Binder variants against ribosomal protein bS18-alanine N-acetyltransferase

The target is [ribosomal protein bS18]-alanine N-acetyltransferase from Francisellaceae: MQISKAQLTDLQALIDLENSTFSSDKISRKQFTYNINKQKYFFVAKIQDSLAGYILCFEYKKTIRVYSLAVSKNYQGQGIGKKLLEYILNNSDKNISLEVNTNNLIAISLYQKLGFEINKQINNYYENGDNAYKMLLRRKY

The starting minibinder is: MIEGMTDEEKMARFKELFVKKKKGELTPEEEAVFEAILDYFVPENKGLALRKPLWPTKADAEETNAQ

Predicted structure:
């Protein structure tokens, strides 16, 4: 498995993964293109040249916000999501935040095992009106 | 302890136990069931996909200097 910065040559694979993973709130081609060119923290994981997952983050003054994280169904169960998050930790000393649907209990429970804590609830966060938790991973001690 | 349950049944039970876990009310037996269901779904990575808003929320306005 190799993790590297997202490139424009990854664009179609990113779109295909997004469409196969999410039913709504999908990152568009234009948004992928913009963020490939703009973001310091946009990485892809590849296995034998196949896109296995991605992580897209926005860097703020005090935190790195994970905006989107997806793992291909063909490569799930191999810790790719964890390795992508660890790659962010290894490339910054900032705290990490994310938003996750309050109904996605498996993801919430996994993030809690990784050291994330629920910080607050954000109502009507998603297009369909679902709520999110904002979760925070603190870097120090 | 989760043998014979469909994936839908496992998820329904997990949701019940998640609520009890938030309240600190899991018995040791219930904790074991919770962890077994979590371990069952985690290898499949069904829950690792994060979602983001279609549009920034008002909470996101505090972080707008990036977008």
């Amino acid at each position: 498995m190799q993790i590297s910065k997202a490139q424009l040559t990854d664009l179609q694979a990113l779109i295909d993964l997004e469409n196969s993973t999410f039913s709504s709130d999908k990152i568009s081609r234009k948004q992928f293109t913009y963020n490939i060119n703009k973001q310091k923290y946009f990485f892809v994981a590849k296995i034998q040249d196949s896109l296995a997952g991605y992580i897209l983050c926005f860097e703020y003054k005090k935190t790195i916000r994970v905006y989107s994280l997806a793992v291909s169904k063909n490569y799930q169960g191999q810790g790719i999501g964890k390795k992508l998050l660890e790659y962010i930790l290894n490339n910054s000393d900032k705290n990490i935040s994310l938003e996750v649907n309050t109904n996605n209990l498996i993801a919430i429970s996994l993030y809690q095992k990784l050291g994330f804590e629920i910080n607050k609830q954000i109502n009507n966060y998603y297009e369909n009106g679902d709520n999110a938790y904002k979760m925070l991973l603190r870097r120090k001690y | 302890m989760i043998e014979g349950m469909t994936d839908e049944e496992k998820m329904a039970r997990f949701k019940e136990l998640f609520v009890k876990k938030k309240k600190g009310e899991l018995t040791p037996e219930e904790e074991a069931v919770f962890e077994a269901i979590l371990d069952y779904f985690v290898p499949e990575n069904k829950g690792l996909a994060l979602r983001k808003p279609l549009w920034p929320t008002k909470a996101d306005a505090e972080e707008t200097n990036a977008q």

All structures and effects on binding here are computed predictions, not measurements.

Round 1 makes E44R in helix 2 of the starting binder, which has no reliable placement to read contacts from. Under E44R, the predicted interface becomes stronger, and this variant becomes the baseline. R44 only grazes target Q76 and G77, so its contacts do not explain the gain.

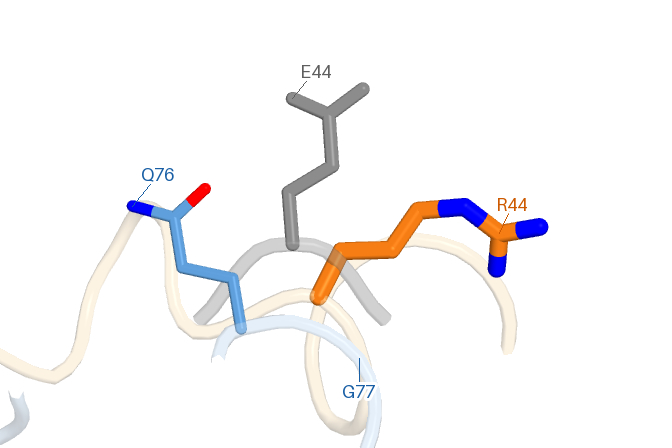
E44R beside target Q76 and G77, with the old side chain gray, the new one orange and target residues blue. Here and below, any dashes link polar atoms that lie close in one sampled model; the discussion ignores those that don't recur across predictions.

Round 2 combines F34L, K52I and Q67M. F34 in helix 2 and Q67 at the tail brush target S109 and T63 respectively, while loop residue K52 forms a salt bridge with target E18 and hydrogen-bonds to the D25 backbone. The changes leave the modelled hold far looser, with no reliable placement. Losing the lysine's polar contacts may matter, but no change is isolated.

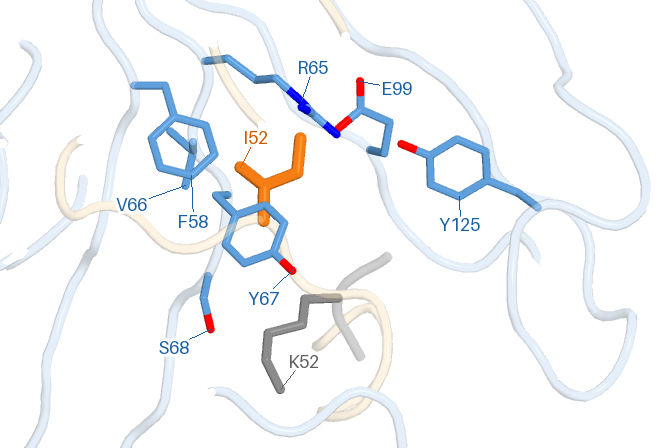
K52I laid onto the earlier pose, near target R65, Y67 and E99.

Round 3 tries F14Y in helix 1, where the ring rests against target L105, I106 and S109. Following F14Y, the binder is predicted to bind far more weakly and cannot be placed with confidence. This largely nonpolar patch probably accommodates a hydroxyl poorly.

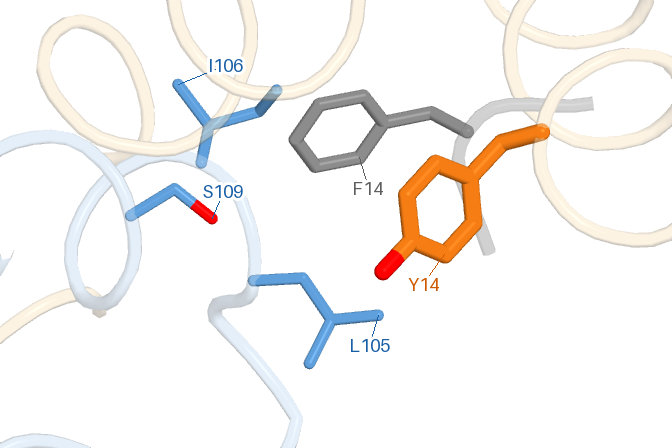
F14Y laid onto the earlier pose, beside target L105, I106 and S109.

Round 4 makes P43F in helix 2, whose backbone here hydrogen-bonds to that of target G77, Q78 and G79. The predicted interface becomes neither stronger nor weaker, so the baseline stays. The bonds persist and the ring lies against target G77 and Q78, but binder T64 leaves target Y60, perhaps offsetting the gain.

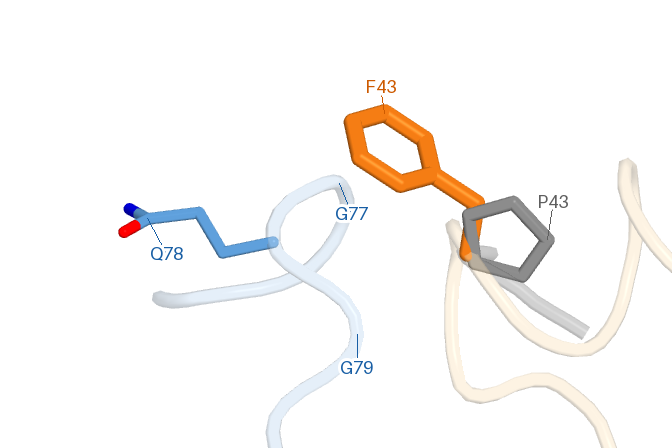
P43F beside target G77, Q78 and G79.

Round 5 tries E35R in helix 2, replacing a glutamate paired with target K113. E35R leaves the computed hold looser than the baseline's. The binder moves and the arginine finds no steady partner, probably because a like charge replaces the salt bridge.

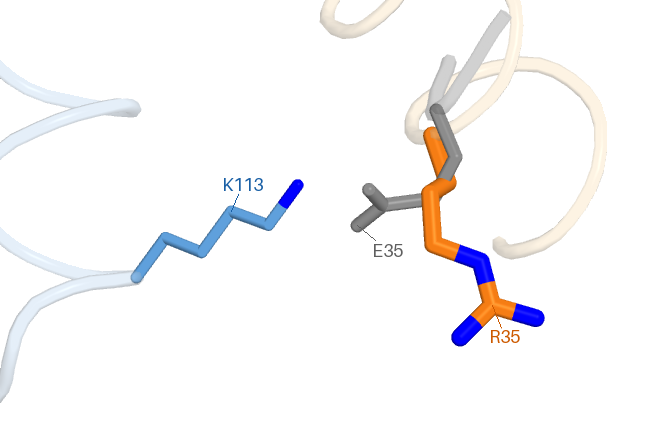
E35R beside target K113.

Round 6 makes G47P in the binder's long loop, where the glycine backbone hydrogen-bonds to target N104. Following G47P, binding is expected to be weaker. The binder resettles with the proline against target T21 and without that bond. Proline restricts the backbone and lacks an amide hydrogen, either of which could be responsible.

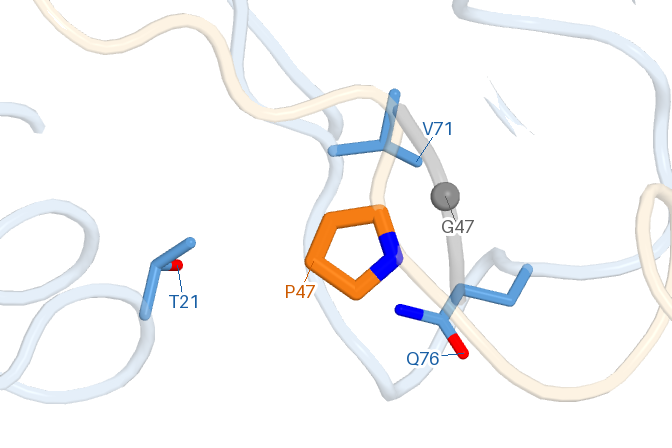
G47P near target T21, V71 and Q76, with the old binder laid onto the new pose.

Round 7 tries P53L, at a loop proline resting on target Y125. Under P53L, the modelled interface becomes weaker. In an altered pose, leucine only skims target D25, Y67, Y125 and Y126, suggesting that proline holds the loop in a shape that fits the tyrosine.

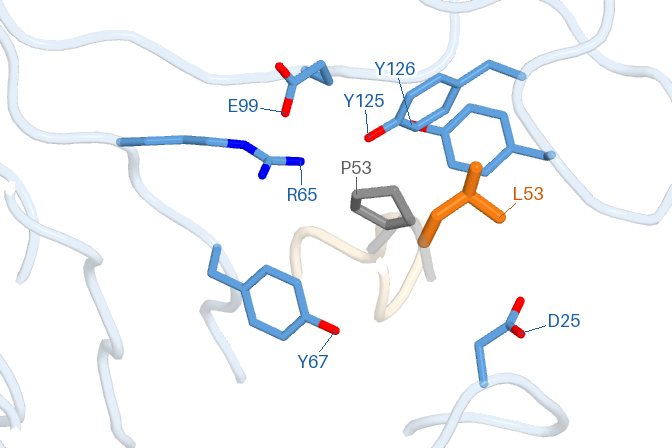
P53L among target D25, Y67, Y125 and Y126.

Round 8 makes F41L in helix 2, where the ring contacts target I106. F41L leaves the predicted hold looser. Leucine still reaches I106, and the repositioned binder even gains loop contacts. The smaller side chain may cover I106 less well, though the contacts alone do not explain the loss.

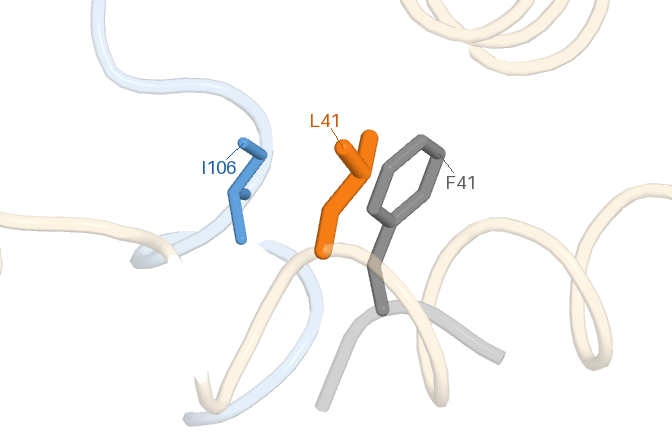
F41L beside target I106.

Round 9 tries T64F in helix 3, where threonine lies against target Y60. Following T64F, the binder is predicted to bind more weakly. The ring instead meets target K30, Q31 and Y34, and binder N65 also loses Y60. Its bulk may displace this helix.

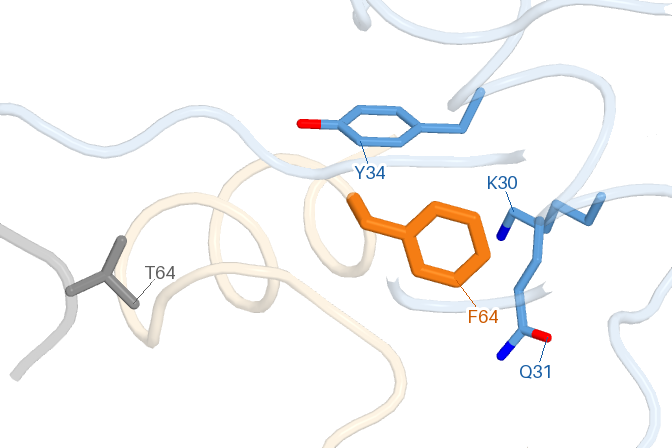
T64F near target K30, Q31 and Y34, with the old binder laid onto the new pose.

Round 10 makes L50V in the loop, where leucine contacts target L69 and Y111. The computed interface stays about as strong, and the change is not kept. Valine makes only glancing contacts, including target V66 to S68, but a new hydrogen bond from the binder's L48 backbone to target Y111 may compensate.

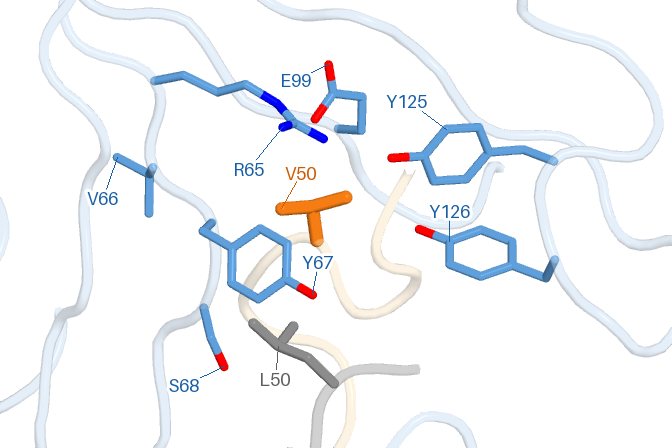
L50V near target V66, Y67 and S68, with the old binder laid onto the new pose.

Round 11 combines P43F, A49P and T64E. P43 bonds to the target backbone at G77 to G79, loop residue A49 has no stable partner, and T64 touches target Y60. Together the changes leave the predicted hold tighter, and all three join E44R in the baseline.

F43 adds packing against target G77 and Q78, and P49 meets target T21 and F22. E64 keeps target Y60, hydrogen-bonds to T63 and S97, and forms salt bridges with R65 and K134, despite the like charge of nearby E99. P43F alone was neutral, which suggests the other changes contribute, but their shares cannot be separated.

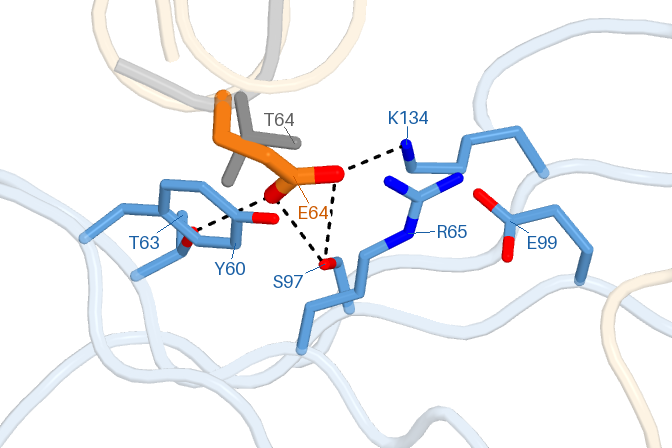
T64E among target Y60, T63, R65, S97, E99 and K134.

Round 12 makes P49T, replacing the new loop proline against target T21 and F22. Following P49T, the binder is expected to bind more strongly, and the change is carried forward. Threonine retains only F22, while binder N45 gains target Q76 and loses a bond to the I80 backbone. A less constrained loop may help, but the contacts give no clear reason.

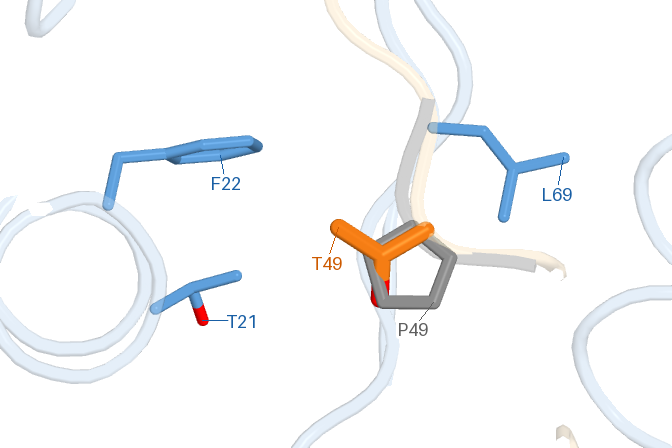
P49T near target T21, F22 and L69.

Round 13 tries L38S in helix 2, where leucine sits against target I106 and S109. Under L38S, the predicted interface becomes far weaker, and no dependable pose remains. Small, polar serine probably leaves a gap in the hydrophobic cluster around target I106.

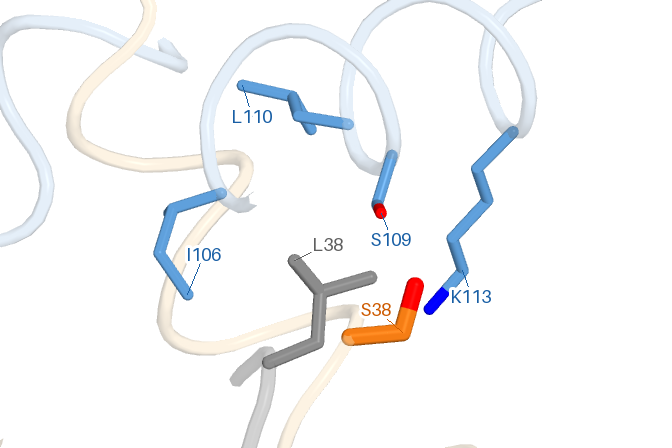
L38S laid onto the earlier pose, near target I106, S109, L110 and K113.

Round 14 makes K52A in the loop. In this baseline the lysine no longer pairs with target E18, and instead touches target Y67 and shares a backbone hydrogen bond with it. K52A leaves the modelled hold tighter and enters the baseline. Alanine keeps both interactions and binder L50 gains Y67, although binder E63 loses its salt bridge to target K134. The long, charged side chain is apparently unnecessary in this pose.

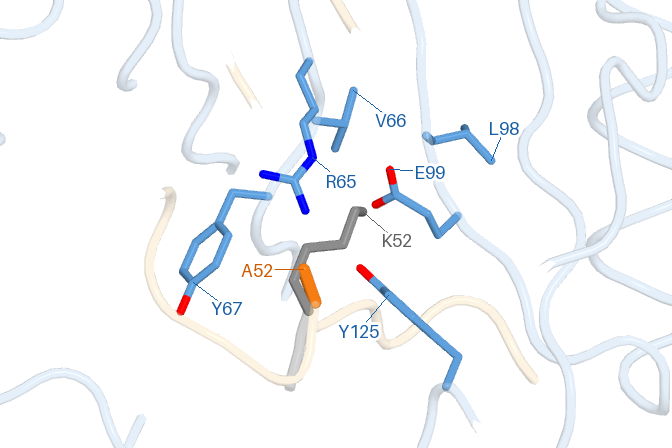
K52A near target R65, Y67 and E99.

Round 15 tries W55G, removing a loop ring that contacts target Q31, N35, F58 and Y67. Following W55G, predicted binding is about as strong as before, and the baseline keeps tryptophan. Glycine only brushes target R65. A new salt bridge between binder D60 and target K134 may compensate, or the ring may contribute less than its contacts suggest.

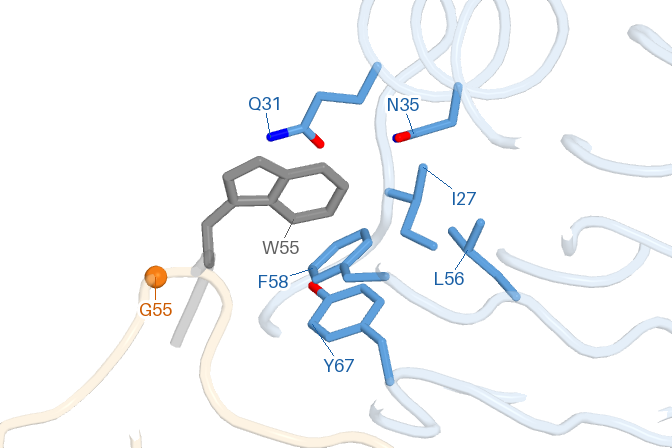
W55G near target Q31, N35, F58 and Y67.

Round 16 makes E64Q in helix 3, removing the charge that pairs with target R65 and K134. Under E64Q, the computed interface is essentially unchanged in strength, and glutamate stays. Glutamine retains only the contact with target Y60. Relief from repulsion by target E99 may balance the lost bonds, which cautions against crediting round 11 to the salt bridges.

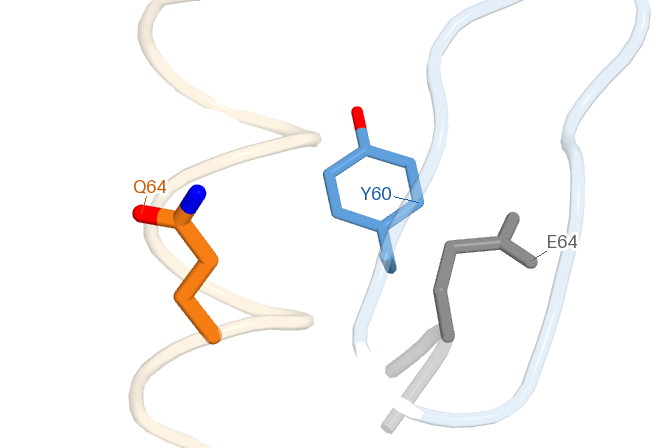
E64Q beside target Y60, with the old binder laid onto the new pose.

Round 17 tries M11Y in helix 1, where methionine touches target I106. M11Y leaves the predicted hold about as it was and is not adopted. Tyrosine makes the same contact, suggesting room for different large side chains here.

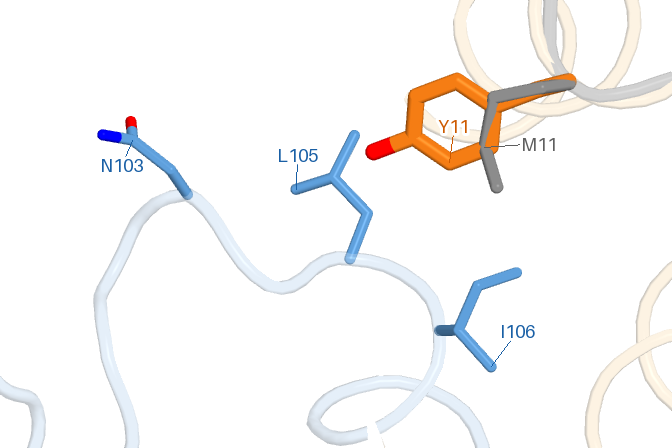
M11Y near target N103, L105 and I106.

The best design comes from round 14 and carries P43F, E44R, A49T, K52A and T64E. It has a confidently modelled interface and is predicted to bind far better than the start: MIEGMTDEEKMARFKELFVKKKKGELTPEEEAVFEAILDYFVFRNKGLTLRAPLWPTKADAEEENAQ

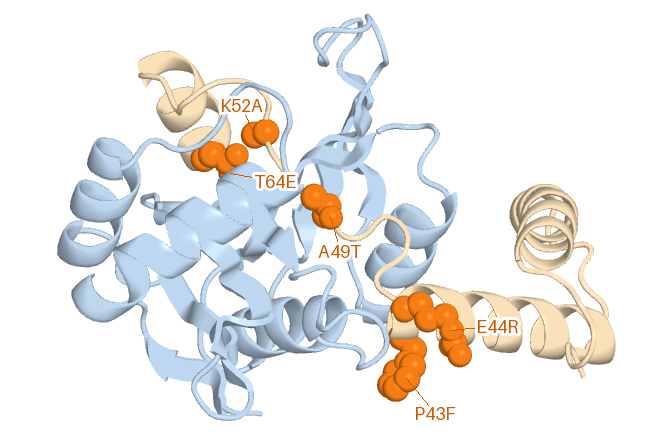
The final complex, with the target pale blue, the binder pale orange and side chains that differ from the start as orange spheres.

The predictions favor, above all, a large nonpolar face against target L105, I106 and S109, supplied by binder F14, L38 and F41. Adding a hydroxyl at 14 or serine at 38 is very costly, and leucine at 41 less so. Beside this patch, they favor an acid at binder position 35 to meet target K113, and they prefer arginine to glutamate at 44 for reasons that remain unclear.

In the binder's loop, they favor glycine at 47, threonine over proline at 49, alanine at 52 and proline at 53. The final model anchors this region through backbone bonds from binder 43, 50 and 52, with binder R51 pairing with target E18, though R51 was never varied. Binder positions 11, 50 and 55 tolerate the changes tried, and 64 accepts glutamate or glutamine. The predictions also argue against arginine at 35, proline at 47, leucine at 53 and phenylalanine at 64.